# Nanobody variants against a Bacteroidales DUF4625 domain-containing protein

Target, a DUF4625 domain-containing protein from Bacteroidales: MKQIIYILFMFFAFIACDDTKVGYLEVDEVSYDPNTMIVQKNPDEEEEADRIERKYPWVSSPIQGILGTYPIHYKIAGVHTSDGDVESFYNEVQLRGDSCFEVPFENSIKEGTYYIDVNIYNQGYSLVRDSLFIIVVE

Starting nanobody (the binder), numbered sequentially along its chain: ELQLVESGGGLVQAGGSLTVSCAASGFTFRVYAMHWSRQAPGKERELVATIRSSGTTRYADTVKGRFTISRDNAKNTLYLQMNSLKPEDTAMYYCARTTRGPDYQFYWGQGTQVTVSG

Predicted structure:
Amino acid sequence: MKQIIYILFMFFAFIACDDTKVGYLEVDEVSYDPNTMIVQKNPDEEEEADRIERKYPWVSSPIQGILGTYPIHYKIAGVHTSDGDVESFYNEVQLRGDSCFEVPFENSIKEGTYYIDVNIYNQGYSLVRDSLFIIVVE
Amino acid sequence: ELQLVESGGGLVQAGGSLTVSCAASGFTFRVYAMHWSRQAPGKERELVATIRSSGTTRYADTVKGRFTISRDNAKNTLYLQMNSLKPEDTAMYYCARTTRGPDYQFYWGQGTQVTVSG
């Protein structure tokens, strides 16, 4: 009777520990700066001479103001547009491990304005920021 | 040394007009896209208007029809004419130049304060 009670107590304690979240994640103050990246499908020859010569992609700044337990991961949670095409956006745009958006120099994204929701997550937490970054394709 | 110096901010009554300007030095002004952004207290910095080296312009929806961006390449000066000002236009206004290379970043000026009362 006593030994069975101790075994059940220890088993119950293991189950409780398995549900404990670890770490933290605070995303209320995160931002991109600038919060808008303007992508030219036909880049201006004077402004973007180096990009045209070397075929550089368009790469955003990383998220600023992240507070949380590493590793922290990022993915696109949603994309909204009234004048573009969401499918063409998903075919071309990457969100890399440093939270940077990358658009290839040569891309098939329909011209338009794309509002991007970002999922920020780690082991214990997953949070979404709506319309955190804007890509304008023109 | 690259410098962007904004001026012309101030206090304006709602419905009024104001022009802010940005004196640029230390780079070849005419070959860069130039931008105006603004930041109200407690808000993210918002891209307001862009003018390309070609003269092509783009505006945020919040200011379309009220604001006009322009440039004078002979004077290395960027302008923002703001008409029909609203209290929600109250912000620090920043001149910006786009960086070159793959990274999409801005060089920022110090800002000029625009306050719309009433």
């Amino acid at each position: 009777m006593k030994q069975i009670i101790y075994i059940l107590f220890m088993f119950f304690a293991f189950i409780a520990c398995d549900d404990t979240k670890v770490g933290y994640l605070e995303v209320d103050e995160v931002s991109y700066d600038p919060n808008t990246m303007i992508v030219q499908k036909n880049p201006d020859e004077e402004e973007e001479a180096d990009r045209i010569e070397r075929k550089y992609p368009w790469v955003s700044s990383p998220i600023q103001g992240i507070l949380g337990t590493y590793p922290i991961h990022y993915k696109i949670a949603g994309v909204h547009t009234s004048d573009g095409d969401v499918e063409s956006f998903y075919n071309e745009v990457q969100l890399r491990g440093d939270s940077c958006f990358e658009v290839p120099f040569e891309n098939s994204i329909k011209e338009g304005t794309y509002y991007i929701d970002v999922n920020i997550y780690n082991q214990g937490y997953s949070l979404v920021r709506d319309s955190l970054f804007i890509i304008v394709v023109e | 040394e690259l410098q962007l110096v904004e001026s012309g901010g101030g206090l304006v009554q709602a419905g009024g007009s104001l022009t802010v300007s940005c004196a640029a030095s230390g780079f070849t002004f005419r070959v860069y896209a130039m931008h105006w952004s603004r930041q109200a207290p407690g808000k993210e910095r918002e891209l307001v208007a862009t003018i390309r080296s070609s003269g092509t312009t783009r505006y945020a929806d919040t200011v379309k029809g009220r604001f006009t961006i322009s440039r004078d390449n002979a004077k290395n000066t960027l302008y923002l004419q703001m008409n029909s000002l609203k209290p929600e236009d109250t912000a620090m206004y920043y001149c910006a130049r786009t960086t070159r290379g793959p990274d999409y970043q801005f060089y920022w000026g110090q800002g000029t304060q625009v306050t719309v009362s009433g």

All structures here are predictions, and each outcome is computed from the modelled interface rather than measured.

(1) The variant with Y32I, R52V and R100Y comes out far behind the starting design, which remains the baseline. No reliable pose is predicted. In the baseline, binder R52 in CDR2 forms salt bridges with target E47 and E138, whereas binder Y32 and R100 only graze the target. Removing two positive charges near acidic residues is a plausible cause, but the edits cannot be separated.

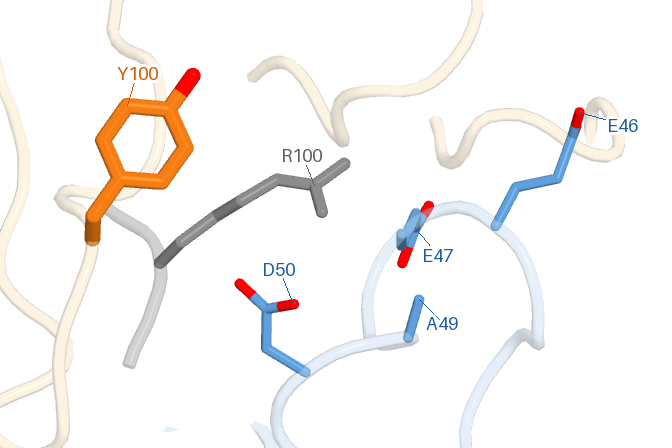
R100Y, overlaid on the baseline pose near target E46 and E47, with the old side chain gray, the new one orange and target residues blue. Only one of the repeated predictions is pictured each time, with dashes for its possible hydrogen bonds; a bond that most other predictions lack is treated as absent in the text.

(2) Together, V31Y, S53H and D103N come out far ahead and form the new baseline. Binder H53 keeps the serine's contacts with target E47, and its larger ring adds a hydrogen bond to target D44 and packing against target E46. Binder positions 31 and 103 remain marginal contacts. The histidine offers the most visible explanation, although removing a negative charge at 103 may also suit this acidic target.

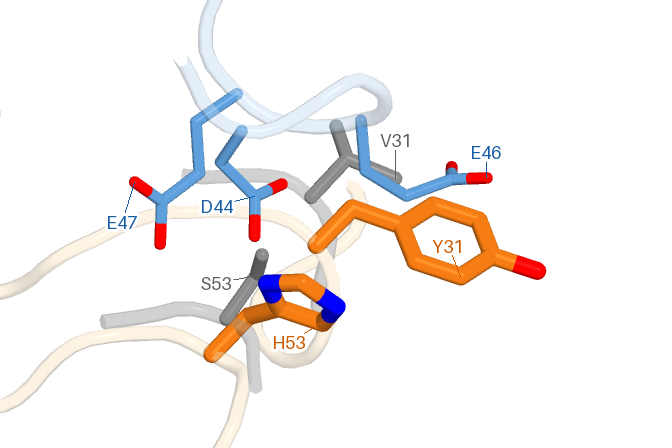
S53H and V31Y beside target D44, E46 and E47.

(3) T56R finishes about level with the baseline and is not kept. The binder's threonine has no stable contact, while the arginine reaches target E138 and forms a salt bridge. Framework contacts with target N35 disappear, which may offset the addition.

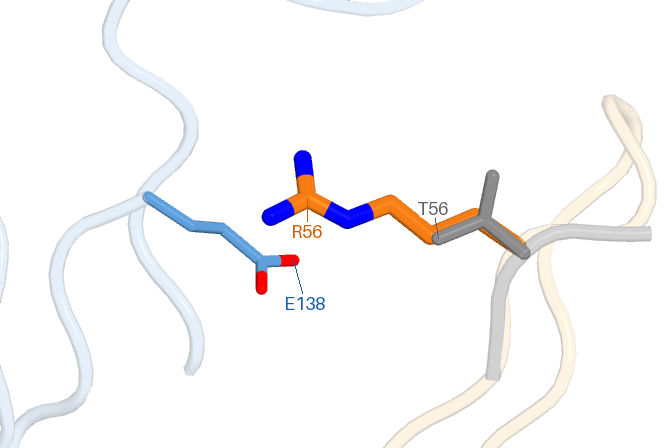
T56R beside target E138.

(4) A33K puts the design far behind in the prediction. The backbone of binder A33 in CDR1 hydrogen-bonds to target E47. Lysine trades that bond for packing and a salt bridge with target E48, while binder Y104 loses contact with target W58. The long side chain may unsettle the fit despite its complementary charge.

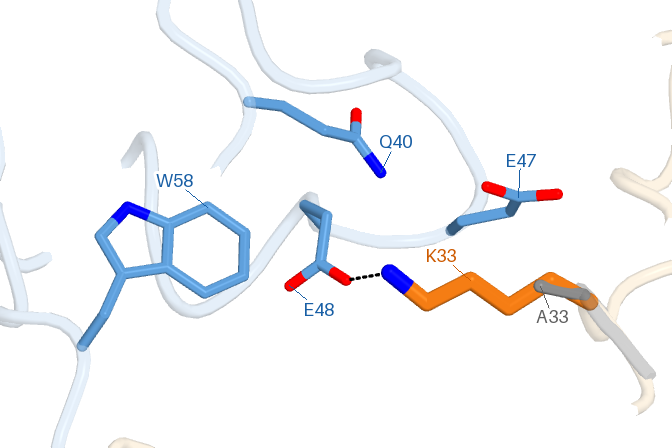
A33K among target Q40, E47, E48 and W58.

(5) With R58K and G101Y, the variant falls far behind. Its placement on the target is uncertain. In the baseline, binder R58 rests against target V136, and the backbone of binder G101 bonds to target R51. A bulky ring replacing glycine could distort CDR3, though the lysine may share responsibility.

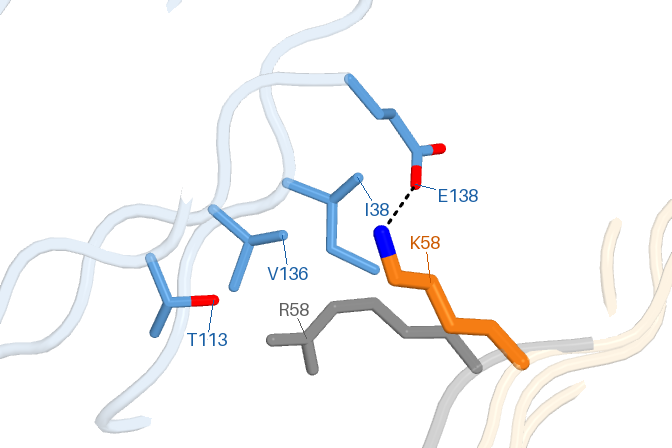
R58K near target I38, T113, V136 and E138.

(6) T99N and N103I come out ahead, and both are carried forward. Binder I103 now lies against target V59, which the asparagine only brushes, while neither residue at binder position 99 makes a lasting contact. Pairing two hydrophobic side chains is the likelier source of the gain, but no variant isolates it.

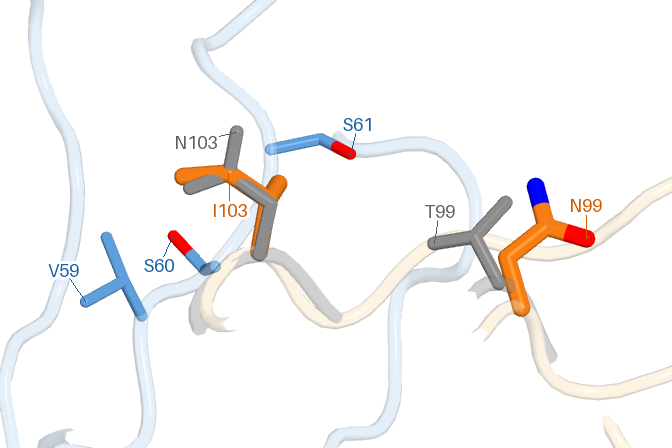
N103I and T99N with target V59, S60 and S61.

(7) The prediction places R52Q with H53S behind the baseline. Binder Q52 still touches target E47 and hydrogen-bonds to target E138, but both salt bridges are gone. Binder S53 hydrogen-bonds to target D44 and E47, yet lacks the histidine's packing against D44 and E46. Hydrogen bonds alone seem not to replace the lost charge and contact surface.

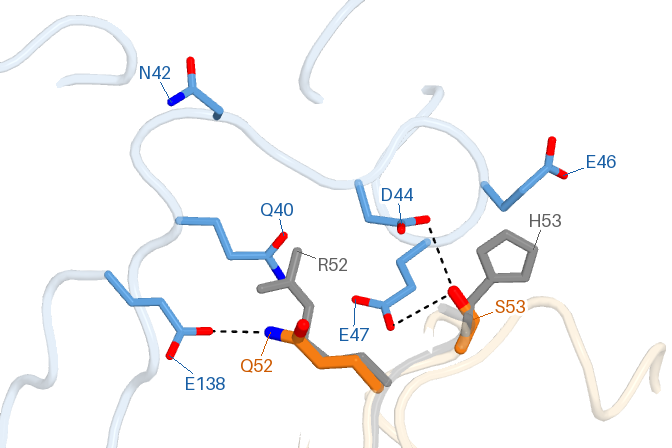
H53S and R52Q near target Q40, D44, E46, E47 and E138.

(8) Combining H53K and T98R leaves the variant far behind. Binder K53 touches only target E46, giving up the histidine's bonds to target D44 and E47. Binder R98, replacing a threonine with no stable contact, forms a salt bridge with target E48 but also approaches the positively charged target R51. The lost bonds, the repulsion or both could account for the drop.

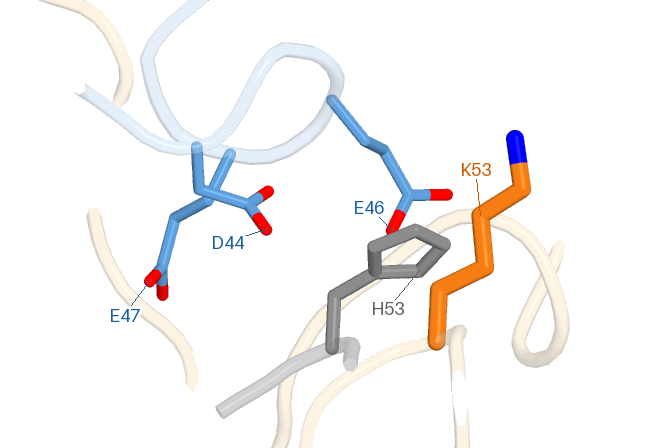
H53K beside target D44, E46 and E47.

(9) R52K, R58N and F106D together come out far behind. The prediction yields no dependable complex. All three binder positions are baseline contacts: R52 with target Q40, E47 and E138, R58 with target V136, and F106 with target P34. Lysine keeps the charge but lacks arginine's broad hydrogen-bonding group, and aspartate is a poor partner for a proline ring, so several edits may contribute.

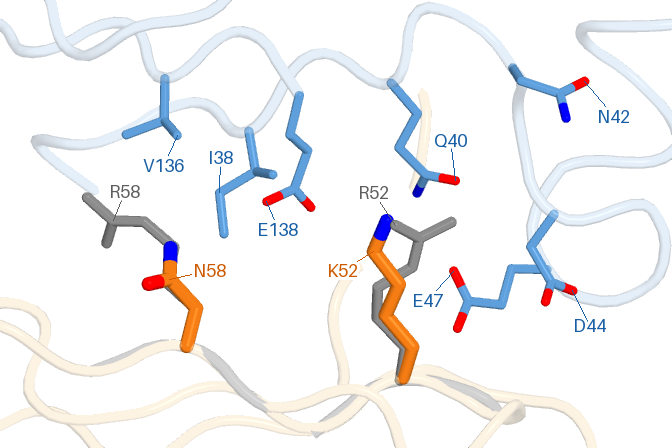
R52K and R58N, overlaid on the baseline pose near target Q40, E47, V136 and E138.

(10) The variant carrying S54A and G101W lands far behind. Binder position 54 loses only a faint contact with target D44. Binder W101 gives up the glycine's backbone bond to target R51 and leans on target Y56, while binder P102 loses both its contact with that ring and its backbone bond to target V59. As in variant 5, a large aromatic residue at 101 may disturb the seating of CDR3.

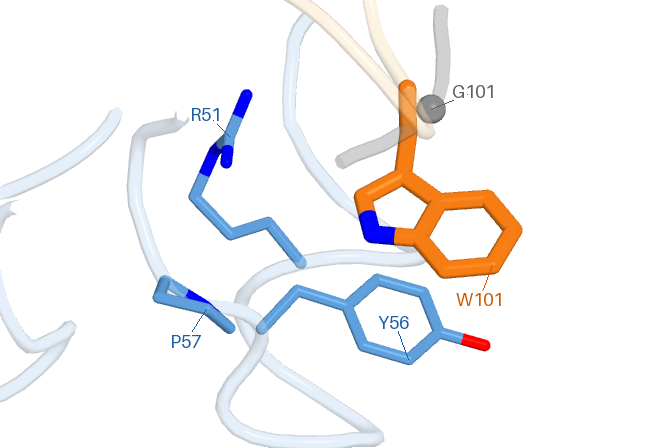
G101W with target R51, Y56 and P57.

(11) On its own, T98V comes out behind. Neither residue makes a stable contact with the target, so direct contacts do not explain the result. Binder T50 and H53 lose packing against target I38 and D44, respectively, which suggests an indirect effect.

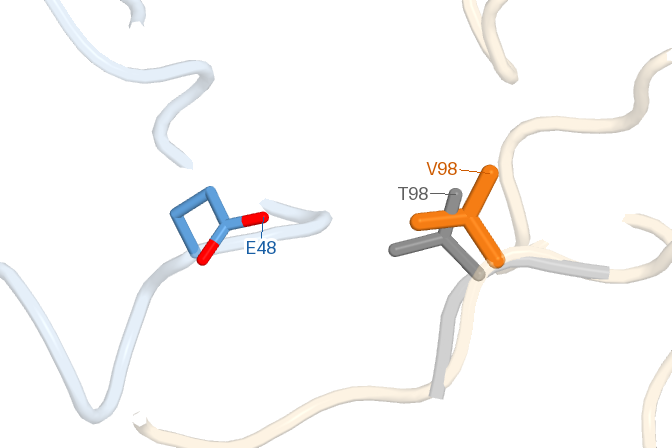
T98V near target E48.

(12) R52Q, P102E and Y104F send the design far behind. No pose is predicted with confidence. Besides removing the charge of binder R52, the edits alter two CDR3 residues whose backbones pair with target V59. Binder P102 also meets target Y56, and binder Y104 sits among target P34, M37, I38 and W58. Losing the proline's rigidity may matter, but the individual effects are unresolved.

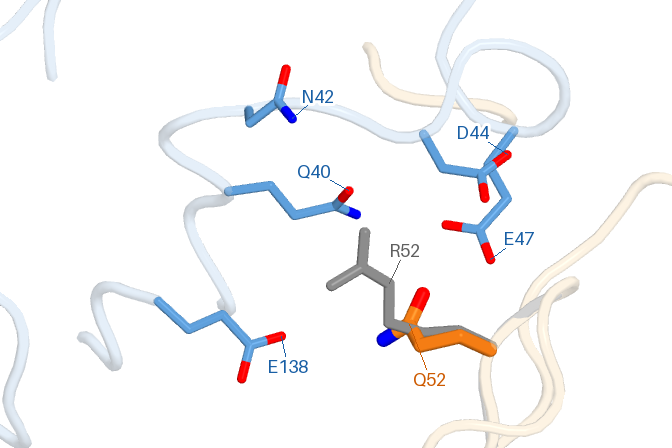
R52Q, overlaid on the baseline pose near target Q40, E47 and E138.

(13) The single edit R52D comes out far behind in the prediction. The binder no longer has a reliable placement. Aspartate puts a negative charge where arginine bridges target E47 and E138, probably turning attraction into repulsion.

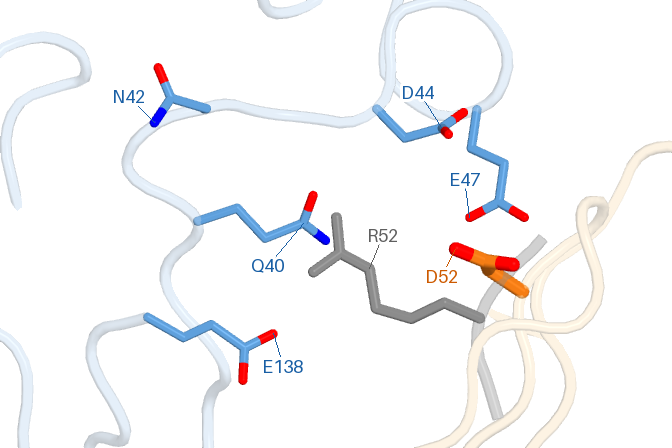
R52D with target Q40, D44, E47 and E138.

(14) Y31R paired with R52V also finishes far behind. Binder R31 keeps the tyrosine's contact with target E46 and adds a salt bridge, but binder V52 holds none of the original arginine's contacts. A new charge pair in CDR1 apparently cannot make up for those lost in CDR2.

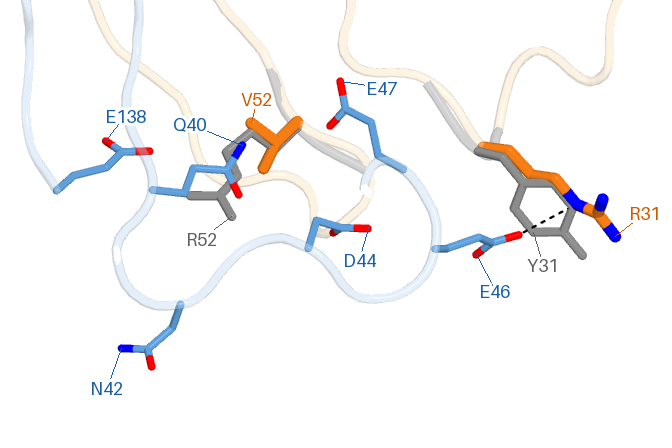
R52V and Y31R near target Q40, E46, E47 and E138.

(15) Y31T comes out ahead and becomes the baseline. The binder's tyrosine lies against target E46, whereas threonine only skims target E46 and E47. Elsewhere, hydrogen bonds appear from binder R100 and Y104 to the target backbone at E47 and I38, and from binder W108 to target D33, although binder R45 and R52 lose some contacts. The smaller residue may let the rest of the interface settle more favorably.

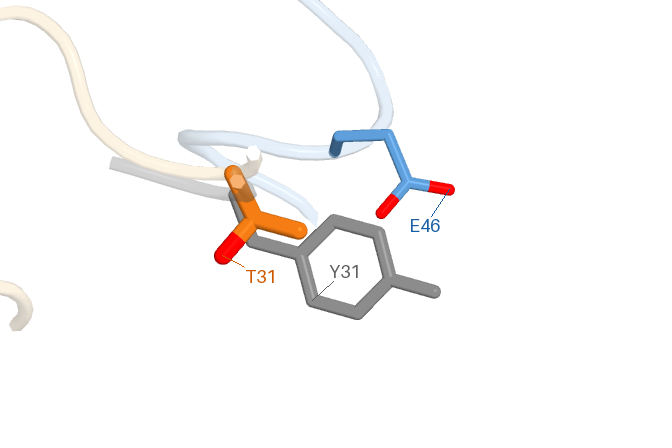
Y31T beside target E46.

(16) With R52S, the variant falls behind and is not kept. Serine makes only slight contact with target E47, losing the arginine's salt bridges and its packing against target Q40. A short, neutral side chain seems unable to span this acidic site.

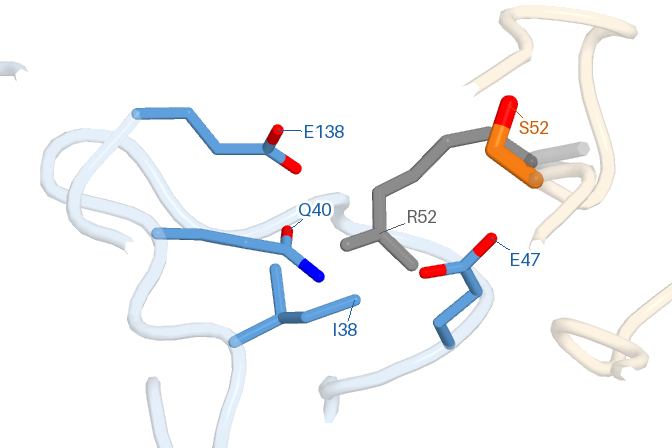
R52S near target I38, Q40, E47 and E138.

The best design overall is variant 15, which comes out far ahead of the start and has a confidently predicted interface. Relative to the start, it carries V31T, S53H, T99N and D103I.

Final sequence: ELQLVESGGGLVQAGGSLTVSCAASGFTFRTYAMHWSRQAPGKERELVATIRHSGTTRYADTVKGRFTISRDNAKNTLYLQMNSLKPEDTAMYYCARTNRGPIYQFYWGQGTQVTVSG

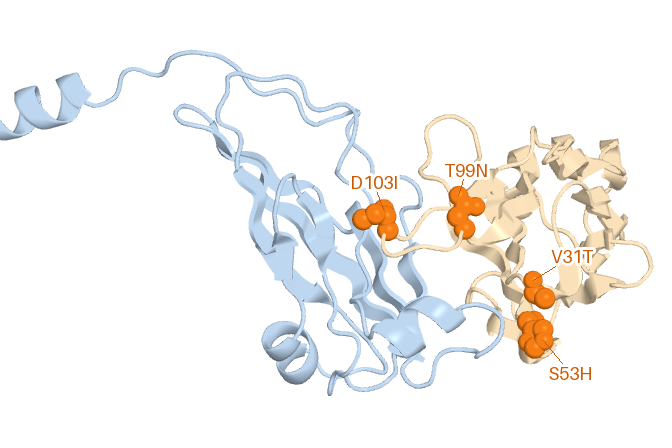
The final complex, with the target pale blue, the binder pale orange and side chains that differ from the start as orange spheres.

The predictions favor a binder that engages the target's acidic patch through CDR2. Binder position 52 is best served by arginine, long and positive enough to bridge target E47 and E138, and every variant replacing it falls behind. Histidine appears to suit binder position 53, where it combines hydrogen bonds and packing across target D44, E46 and E47. Nearby, threonine is preferred to tyrosine at binder position 31.

In CDR3, the favored arrangement keeps binder T98, G101 and P102, sets a hydrophobic residue at 103 against target V59, and retains the aromatic Y104 and F106 on the nonpolar surface around target P34. Binder L47, T50 and R58 extend the packing across target T36, I38 and V136. Most of these preferences rest on modelled contacts or combined edits.

The predictions argue against acidic or short side chains at binder position 52, lysine at 33 and, probably, bulky rings at 101. Although the target is acidic, extra positive charge is not enough: none of the variants with a new salt bridge from binder position 31, 33, 56 or 98 comes out ahead.